User: A lysine on a loop of the target has several binder side chains gathered around it. What are these two proteins?

Advisor: The target is a CYTH domain-containing protein from unclassified Ignavibacteria, possibly just one domain of it. Its partner is a 65-residue minibinder that meets it with two helices and a loop. All structures and binding outcomes here are computed predictions, with nothing measured.

User: Here are the sequences.

Target: MPVNLEIKVKVENFDLILSNLKKVKAKKAGLLHQKDVYFSTPKGLLKLRKEGKNQQLIRYQRNEKGKNRWSNFEILELHQAHAESFLKNLWDCEVVVEKVRLLYLHENTRIHLDKVKKLGSFIELETKVLTTKKEAQQQFLFLLKALQLDPKEELRLSYHDLLLQTGKK

Starting binder: LNKKYSKKEAKEIISELEDIIEDLEEELERKMFGSKGSKKEDEDVENTGKAIDIRNQLILALENQ

Backbone model:
């Protein structure tokens, strides 16, 4: 069972973080444009994820308080270009999360620089526990300090939830 | 697209679209690095992303005709 240390913070721009990533010699690893179209269905949440040429239909099963996180994902790979319009003819689109993500890597930490349509700019850190929690905590805390991320400014909501909370479409 | 293309024609068009996408991705990266967070700059990033999306959708259509 992987245990990840995570933080998300809102920022005004990426100037400071890019400078600090250079100082810690983090490596640029990719650029992603991702569009998640969420549909509300009678039995749960349905998401169409579009990323490059990849299209995935993702079904989330019951969360209603599983003591733990979401565990019952079902994924279908879709290859037809009209998949989004097909689904929109069946269900109302609840939320669209559209973002551009610049990915950096530092050891076992993923660093996301996200521009999210209608929400602004965010930084996420995700440190994977590879050996011990203590080592992962040390790596995570080092990066929080080095990248000047304030834990008090942590946002614990997903982009989907943030869009719903603010009423933005 | 209403017109079907031969396999050779489709591959050539896909190759051109992929080259354009690569250029747009480089442009998108530059805009991310140079962004000051203004509304105008955010719209520019969004528009570049849409240009990439449209071309990926065309590639999907050509691959699955």
């Amino acid at each position: 069972m992987p245990v990840n240390l995570e933080i998300k913070v809102k920022v005004e721009n990426f100037d400071l973080i890019l400078s600090n990533l250079k100082k810690v010699k983090a490596k640029k690893a990719g650029l992603l444009h991702q569009k998640d179209v969420y549909f509300s269905t009678p039995k749960g949440l349905l998401k169409l994820r579009k990323e490059g040429k990849n299209q995935q239909l993702i079904r989330y099963q019951r969360n209603e308080k599983g003591k733990n996180r979401w565990s019952n994902f079902e994924i279908l790979e879709l290859h037809q270009a009209h998949a989004e319009s097909f689904l929109k003819n069946l269900w109302d689109c609840e939320v669209v999360v559209e973002k551009v993500r610049l990915l950096y890597l530092h050891e076992n930490t993923r660093i996301h620089l996200d521009k999210v349509k209608k929400l602004g700019s965010f930084i996420e850190l995700e440190t994977k526990v590879l050996t011990t929690k203590k080592e992962a905590q040390q790596q995570f805390l080092f990066l929080l300090k080095a990248l000047q991320l304030d834990p008090k400014e942590e946002l614990r909501l997903s982009y989907h939830d943030l869009l719903l909370q603010t009423g933005k479409k | 697209l209403n017109k079907k293309y031969s396999k050779k024609e489709a591959k050539e068009i896909i190759s051109e679209l992929e080259d354009i996408i690569e250029d747009l991705e480089e442009e998108l990266e530059r805009k991310m690095f140079g962004s000051k967070g203004s509304k105008k700059e955010d719209e520019d990033v969004e528009n570049t992303g849409k240009a990439i999306d449209i071309r990926n959708q065309l590639i999907l259509a050509l691959e699955n005709q």

Call the best design so far the template. Binder Asn56 rests against target Gly52 and that lysine, Lys53. True or false: Asn56 to Ser changes binding very little.

Advisor: True, as predicted, and the template stays. Serine keeps only the Gly52 contact, so asparagine's extra reach seems dispensable.

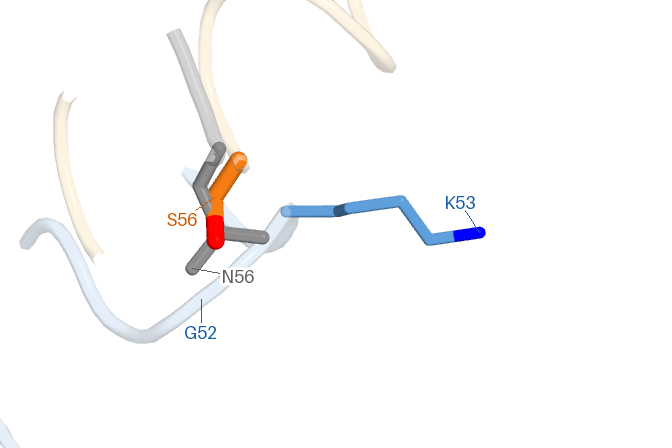
Asn56 to Ser beside target Gly52 and Lys53, with the old side chain gray, the new one orange and target residues blue. Each close-up shows one of several predicted models, with close polar atoms joined by dashes; only those that persist from model to model count as bonds in the text.

User: Classify Leu28 to Met, Glu29 to Asn, Asp53 to Asn and Leu60 to Val together: enhancing, neutral or detrimental? On the target, Leu28 touches Leu31 and Val100, Glu29 pairs with Lys28, Asp53 meets His33, and Leu60 meets Gln55 and Ala81.

Advisor: Strongly detrimental to predicted affinity. The variant has no reliable placement. Losing a salt bridge may contribute, but no mutation can be singled out.

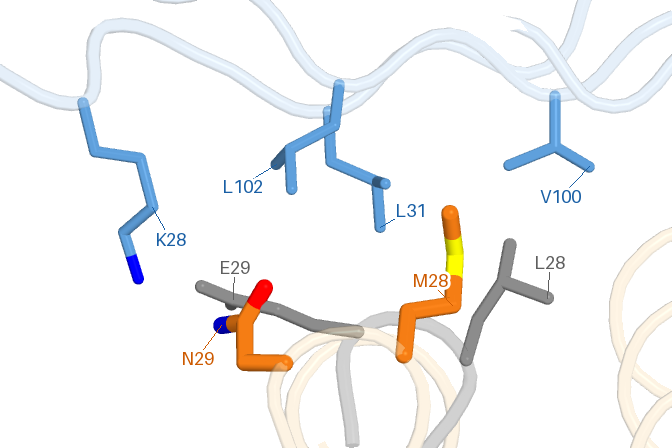
Glu29 to Asn and Leu28 to Met, overlaid on the template near target Lys28, Leu31 and Val100.

User: Is combining Lys36 to Tyr, Asp42 to Ser, Asn56 to Leu and Ile59 to Leu bad news? Lys36 and Asp42 form salt bridges with target Asp15 and Lys115; the others touch target Lys53.

Advisor: Yes, predicted binding is worse, and the binder's position is uncertain. Removing both charge pairs is a plausible cause.

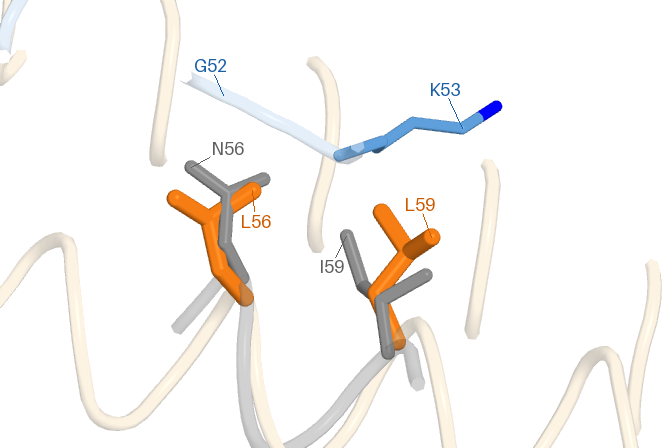
Asn56 to Leu and Ile59 to Leu near target Gly52 and Lys53.

User: Binder Met32 lies against target Phe14, Val100 and Lys115. How does Met32 to Phe stack up against the template?

Advisor: Far ahead in predicted binding, and it becomes the template. The ring keeps those contacts and adds target Leu31, Leu102 and Leu113. It probably fills this hydrophobic pocket more completely than the slender, flexible methionine.

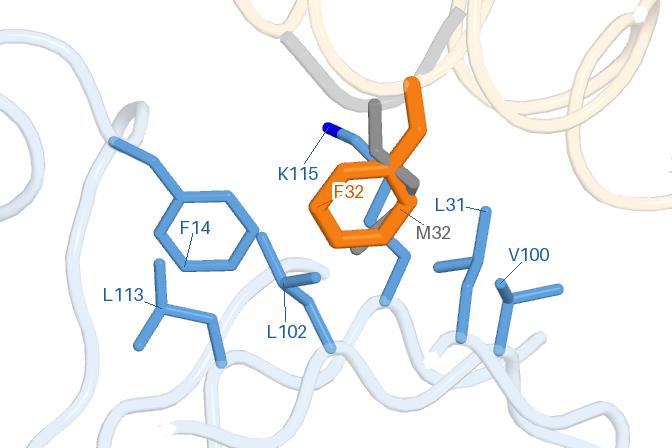
Met32 to Phe among target Phe14, Leu31, Val100, Leu102, Leu113 and Lys115.

User: Binder Asp53 sits against target His33. Does Asp53 to Arg improve or worsen binding?

Advisor: It greatly worsens predicted binding. The charge reverses near target lysines, but with no dependable model of the complex, the cause remains open.

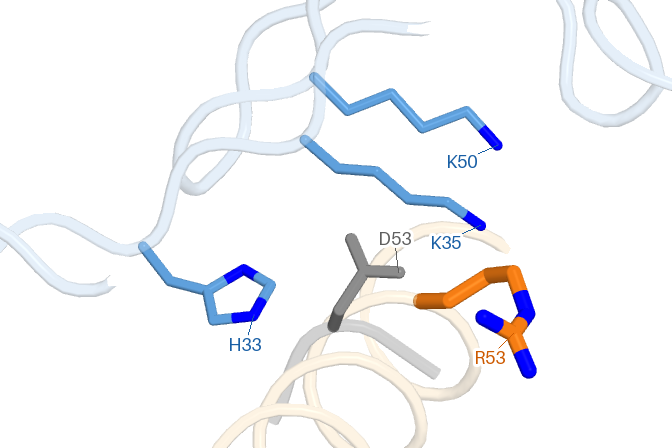
Asp53 to Arg near target His33, Lys35 and Lys50.

User: Binder Glu63 only grazes target Lys53 in this template. True or false: with Glu63 to Asp, the binder no longer binds as well.

Advisor: True, it is predicted to bind far less well. Aspartate makes no lasting contact, the binder shifts, and Phe32 loses target Phe14 and Leu31. Shorter reach may matter, though so faint an original contact hardly explains the drop.

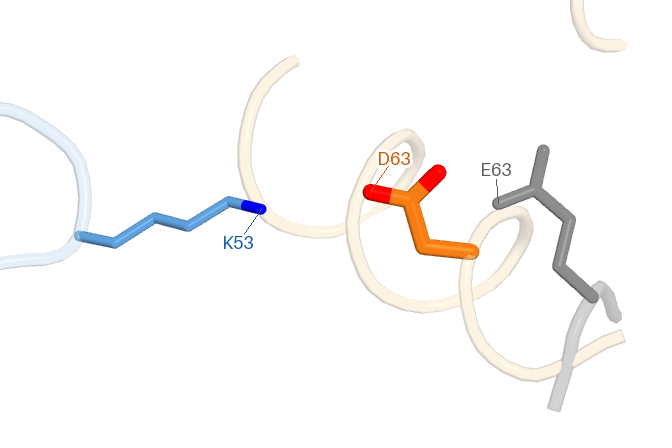
Glu63 to Asp near target Lys53, with the template overlaid on the variant.

User: Binder Leu60 contacts target Gln55, His79 and Ala81. True or false: Leu60 to Val makes little difference.

Advisor: True, the prediction is level, so leucine stays. Valine touches target Lys53 and Ala81, suggesting that a smaller hydrophobic residue can also serve here.

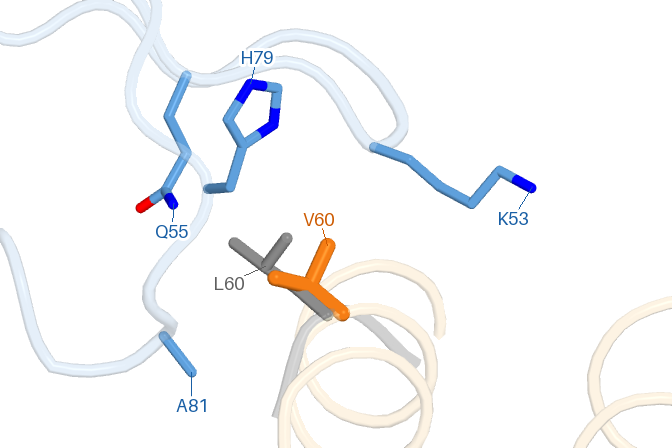
Leu60 to Val near target Lys53, Gln55, His79 and Ala81.

User: Binder Phe32 occupies the pocket around target Phe14 and Leu113. Is Phe32 to Tyr enhancing, neutral or detrimental?

Advisor: Severely detrimental in the prediction. The binder moves and the pocket packing vanishes, leaving this residue a backbone hydrogen bond to target Lys115. The added hydroxyl probably finds neither room nor a polar partner inside.

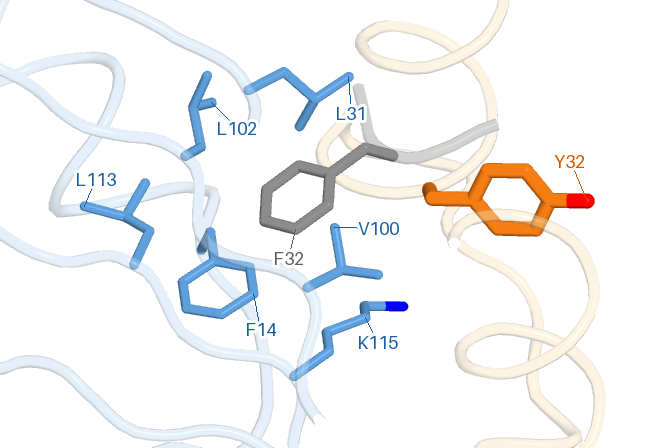
Phe32 to Tyr with target Phe14, Leu31, Val100, Leu102, Leu113 and Lys115.

User: Are Glu18 to Lys, Lys36 to Glu, Asp53 to Phe and Asn56 to His bad news together? The first two residues pair with target Lys53 and Asp15; the others touch target His33 and Gly52.

Advisor: Yes, very bad for predicted binding, with no trustworthy arrangement emerging. Both salt bridges would become like-charge pairs, though the new rings could also be responsible.

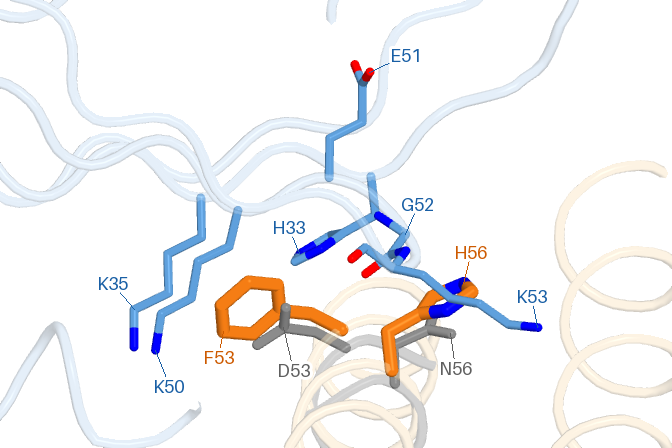
Asp53 to Phe and Asn56 to His, overlaid on the template near target His33, Lys50, Gly52 and Lys53.

User: How does a variant with Glu29 to Arg, Phe32 to Met, Phe33 to Pro and Asn56 to Gln compare? On the target, Glu29 pairs with Lys28, Phe32 fills the pocket, Phe33 touches Leu18, Lys28 and Leu102, and Asn56 meets Gly52.

Advisor: Far behind in predicted binding. The binder sits differently, and none of the mutated residues holds a stable contact. Losing both rings probably undermines the hydrophobic anchor, and proline may distort the helix.

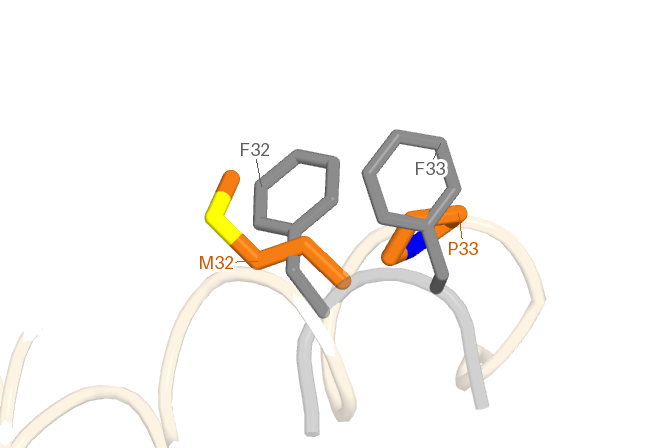
Phe32 to Met and Phe33 to Pro, with the template overlaid on the variant.

User: Do Val45 to Ile, Glu46 to Leu, Asp53 to Arg and Asn56 to Ser together improve or worsen binding? On the target, Val45 touches Val100 and Lys115, Glu46 touches Lys117, Asp53 His33, and Asn56 Gly52.

Advisor: They improve predicted binding, and all are carried into the new template. Ile45 keeps valine's partners, Leu46 adds target Lys99, and Ser56 touches target Gly52 and Lys53. Arg53 hydrogen-bonds to target His33 and lies along target Lys35 and Lys50 despite their like charge. Binder Lys36 loses its salt bridge. Extra packing may explain the gain, but credit belongs to the set: Arg53 alone was harmful, so its effect evidently depends on context.

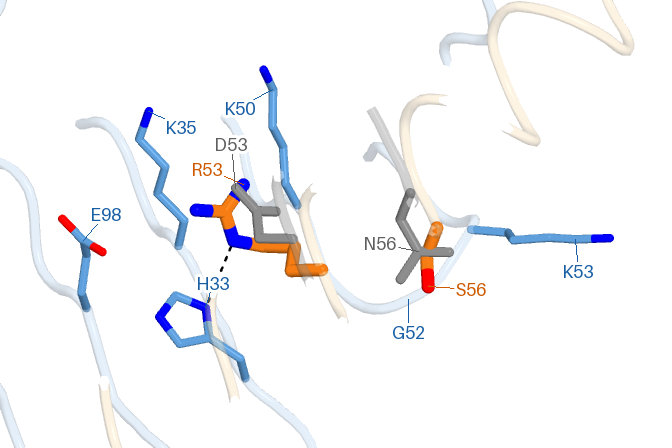
Asp53 to Arg and Asn56 to Ser near target His33, Lys35, Lys50, Gly52 and Lys53.

User: Binder Asn64 leans on target His79. True or false: with Asn64 to Pro, the binder no longer binds as well.

Advisor: False, predicted binding is about equal, and the template stands. Proline gives up that contact, which seems to matter little so near the chain's end.

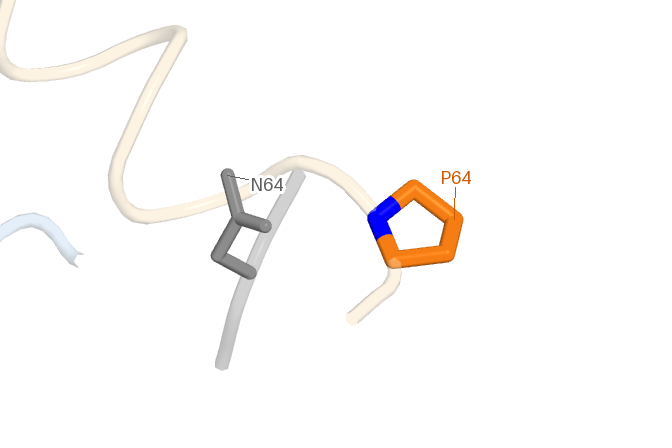
Asn64 to Pro, with the template overlaid on the variant.

User: True or false: Phe33 to His, Gln57 to Glu, Ile59 to Thr and Asn64 to Lys together change little. On the target, Phe33 touches Leu18 and Leu102, Gln57 hydrogen-bonds to the Gly52 and Asn54 backbone, Ile59 touches Lys53, and Asn64 His79.

Advisor: False, predicted binding deteriorates sharply and no convincing complex forms. Two hydrophobic residues turn polar, and glutamate cannot donate hydrogen bonds as glutamine does. Any of these could contribute.

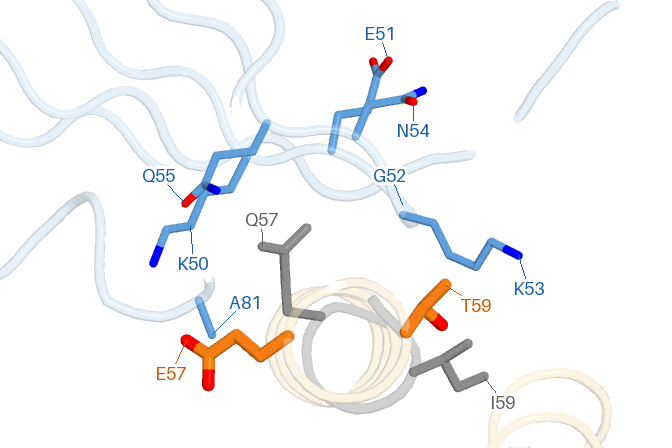
Gln57 to Glu and Ile59 to Thr, overlaid on the template near target Lys50, Gly52, Lys53 and Asn54.

User: How would you classify Asp42 to Ala, Gly49 to Pro, Arg53 to Leu and Gln57 to Pro together? Asp42 pairs with target Lys115, Gly49 skims target His33 and Val100, and Arg53 and Gln57 make those hydrogen bonds.

Advisor: Highly detrimental, by prediction, with the binder's placement unresolved. Two prolines probably disrupt the second helix, and several polar contacts are removed as well.

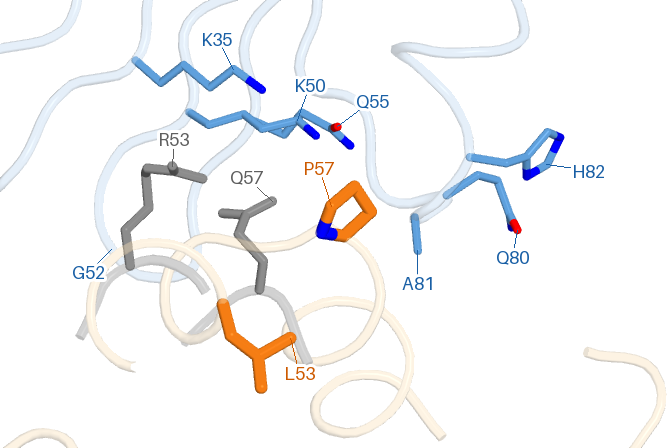
Arg53 to Leu and Gln57 to Pro, overlaid on the template near target Lys35, Lys50, Gly52 and Gln55.

User: Binder Lys50 touches target His33 and sits near the like charge of target Lys117. Is Lys50 to Tyr bad news?

Advisor: No, neither good nor bad in the prediction, so lysine stays. Tyrosine just brushes target His33 and Glu98. Any relief from repulsion may be offset by looser packing.

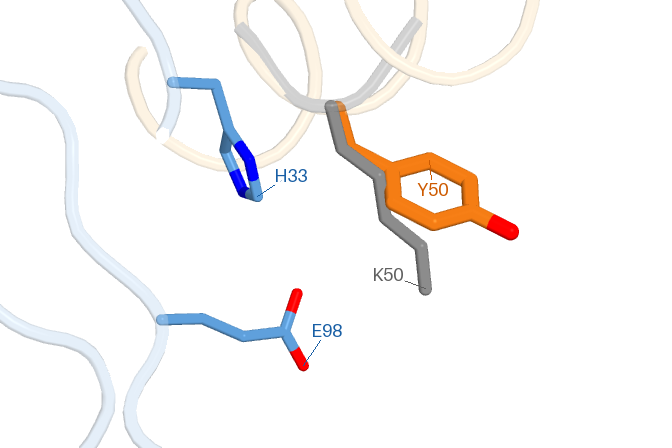
Lys50 to Tyr near target His33 and Glu98.

User: How do Leu46 to Val, Lys50 to Glu, Gln57 to Leu and Leu60 to Gln stack up together? On the target, Leu46 touches Lys99 and Lys117, Lys50 touches His33, Gln57 bonds to the loop backbone, and Leu60 lightly meets Lys53 and its surroundings.

Advisor: Far behind in predicted binding. Val46 trades target Lys99 for Glu98, which Glu50 approaches with like charge. Leu57 and Gln60 touch target Lys53, but Gln57's hydrogen bonds are gone. That loss and the repulsion are both plausible causes.

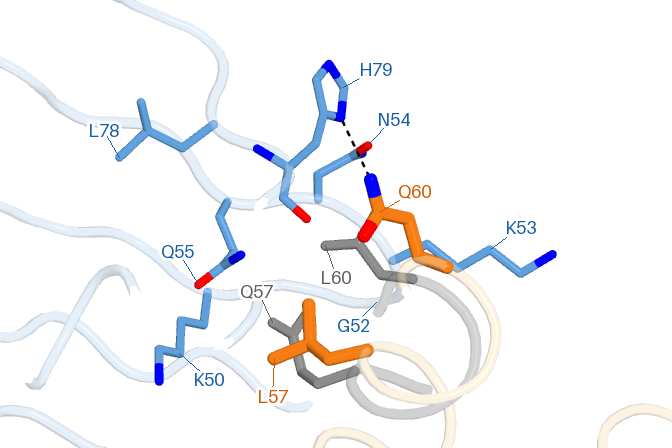
Gln57 to Leu and Leu60 to Gln near target Lys50, Gly52, Lys53, Asn54 and His79.

User: Do Phe32 to Tyr, Phe33 to His, Leu46 to Gln and Ile59 to Val improve or worsen binding? The rings cover the target's hydrophobic patch, while Leu46 and Ile59 lie against target lysines.

Advisor: They worsen predicted binding greatly, leaving no credible fit. Tyr32 was very damaging alone and may suffice to explain it.

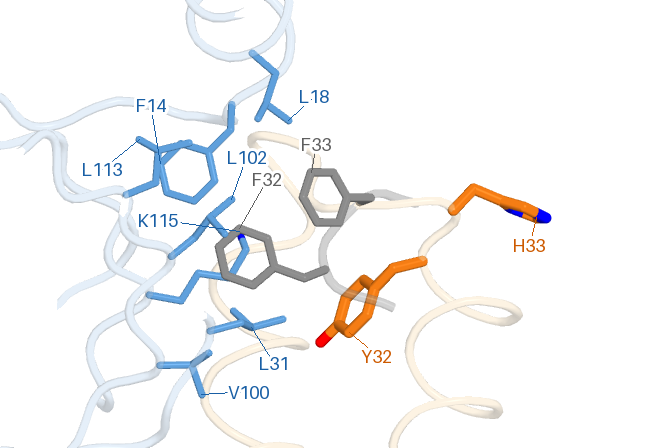
Phe32 to Tyr and Phe33 to His, overlaid on the template near target Phe14, Leu18, Leu102 and Leu113.

User: Binder Phe33 contacts target Leu18, Lys28 and Leu102. True or false: with Phe33 to Tyr, the binder no longer binds as well.

Advisor: False, it is predicted to bind about as well, and the template is unchanged. Tyrosine keeps those contacts and hydrogen-bonds to target Tyr104. Having a partner probably makes the hydroxyl tolerable here.

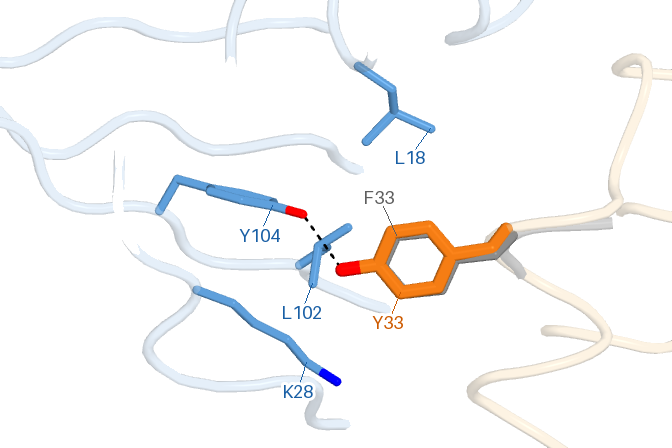
Phe33 to Tyr with target Leu18, Lys28, Leu102 and Tyr104.

User: Which design is best overall?

Advisor: The one carrying Met32 to Phe, Val45 to Ile, Glu46 to Leu, Asp53 to Arg and Asn56 to Ser. It is predicted to bind far better than the start, with a confidently modelled interface.

Final binder: LNKKYSKKEAKEIISELEDIIEDLEEELERKFFGSKGSKKEDEDILNTGKAIRIRSQLILALENQ

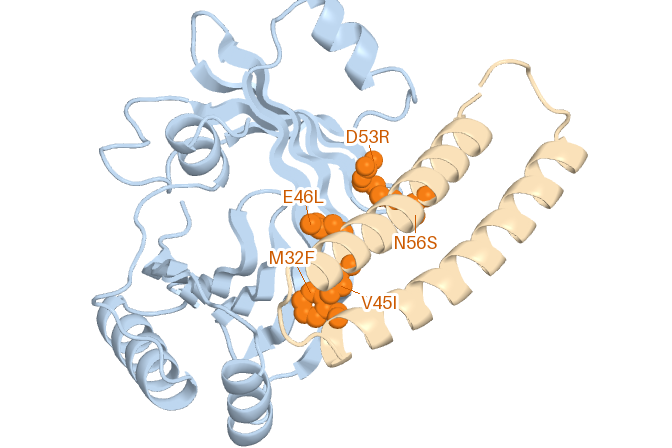
The final complex, with the target pale blue, the binder pale orange and side chains differing from the start as orange spheres.

User: What does this target want from a binder?

Advisor: The predictions favor phenylalanine at binder position 32, in the pocket around target Phe14 and Leu113, and phenylalanine or tyrosine at 33. Hydrophobic Leu28 and Ile45 cover target Val100. Glu29, Asp42 and Glu63 pair with target Lys28, Lys115 and Lys53, while Gln57 bonds to the target's loop backbone, though of these only Glu63 was changed alone. Arg53 is favored only in company with Ile45, Leu46 and Ser56. Binder positions 50, 56, 60 and 64 each tolerate a substitution.

The predictions argue against tyrosine at 32, aspartate at 63 and, less certainly, prolines within the helices or combinations that strip away salt bridges and hydrogen bonds.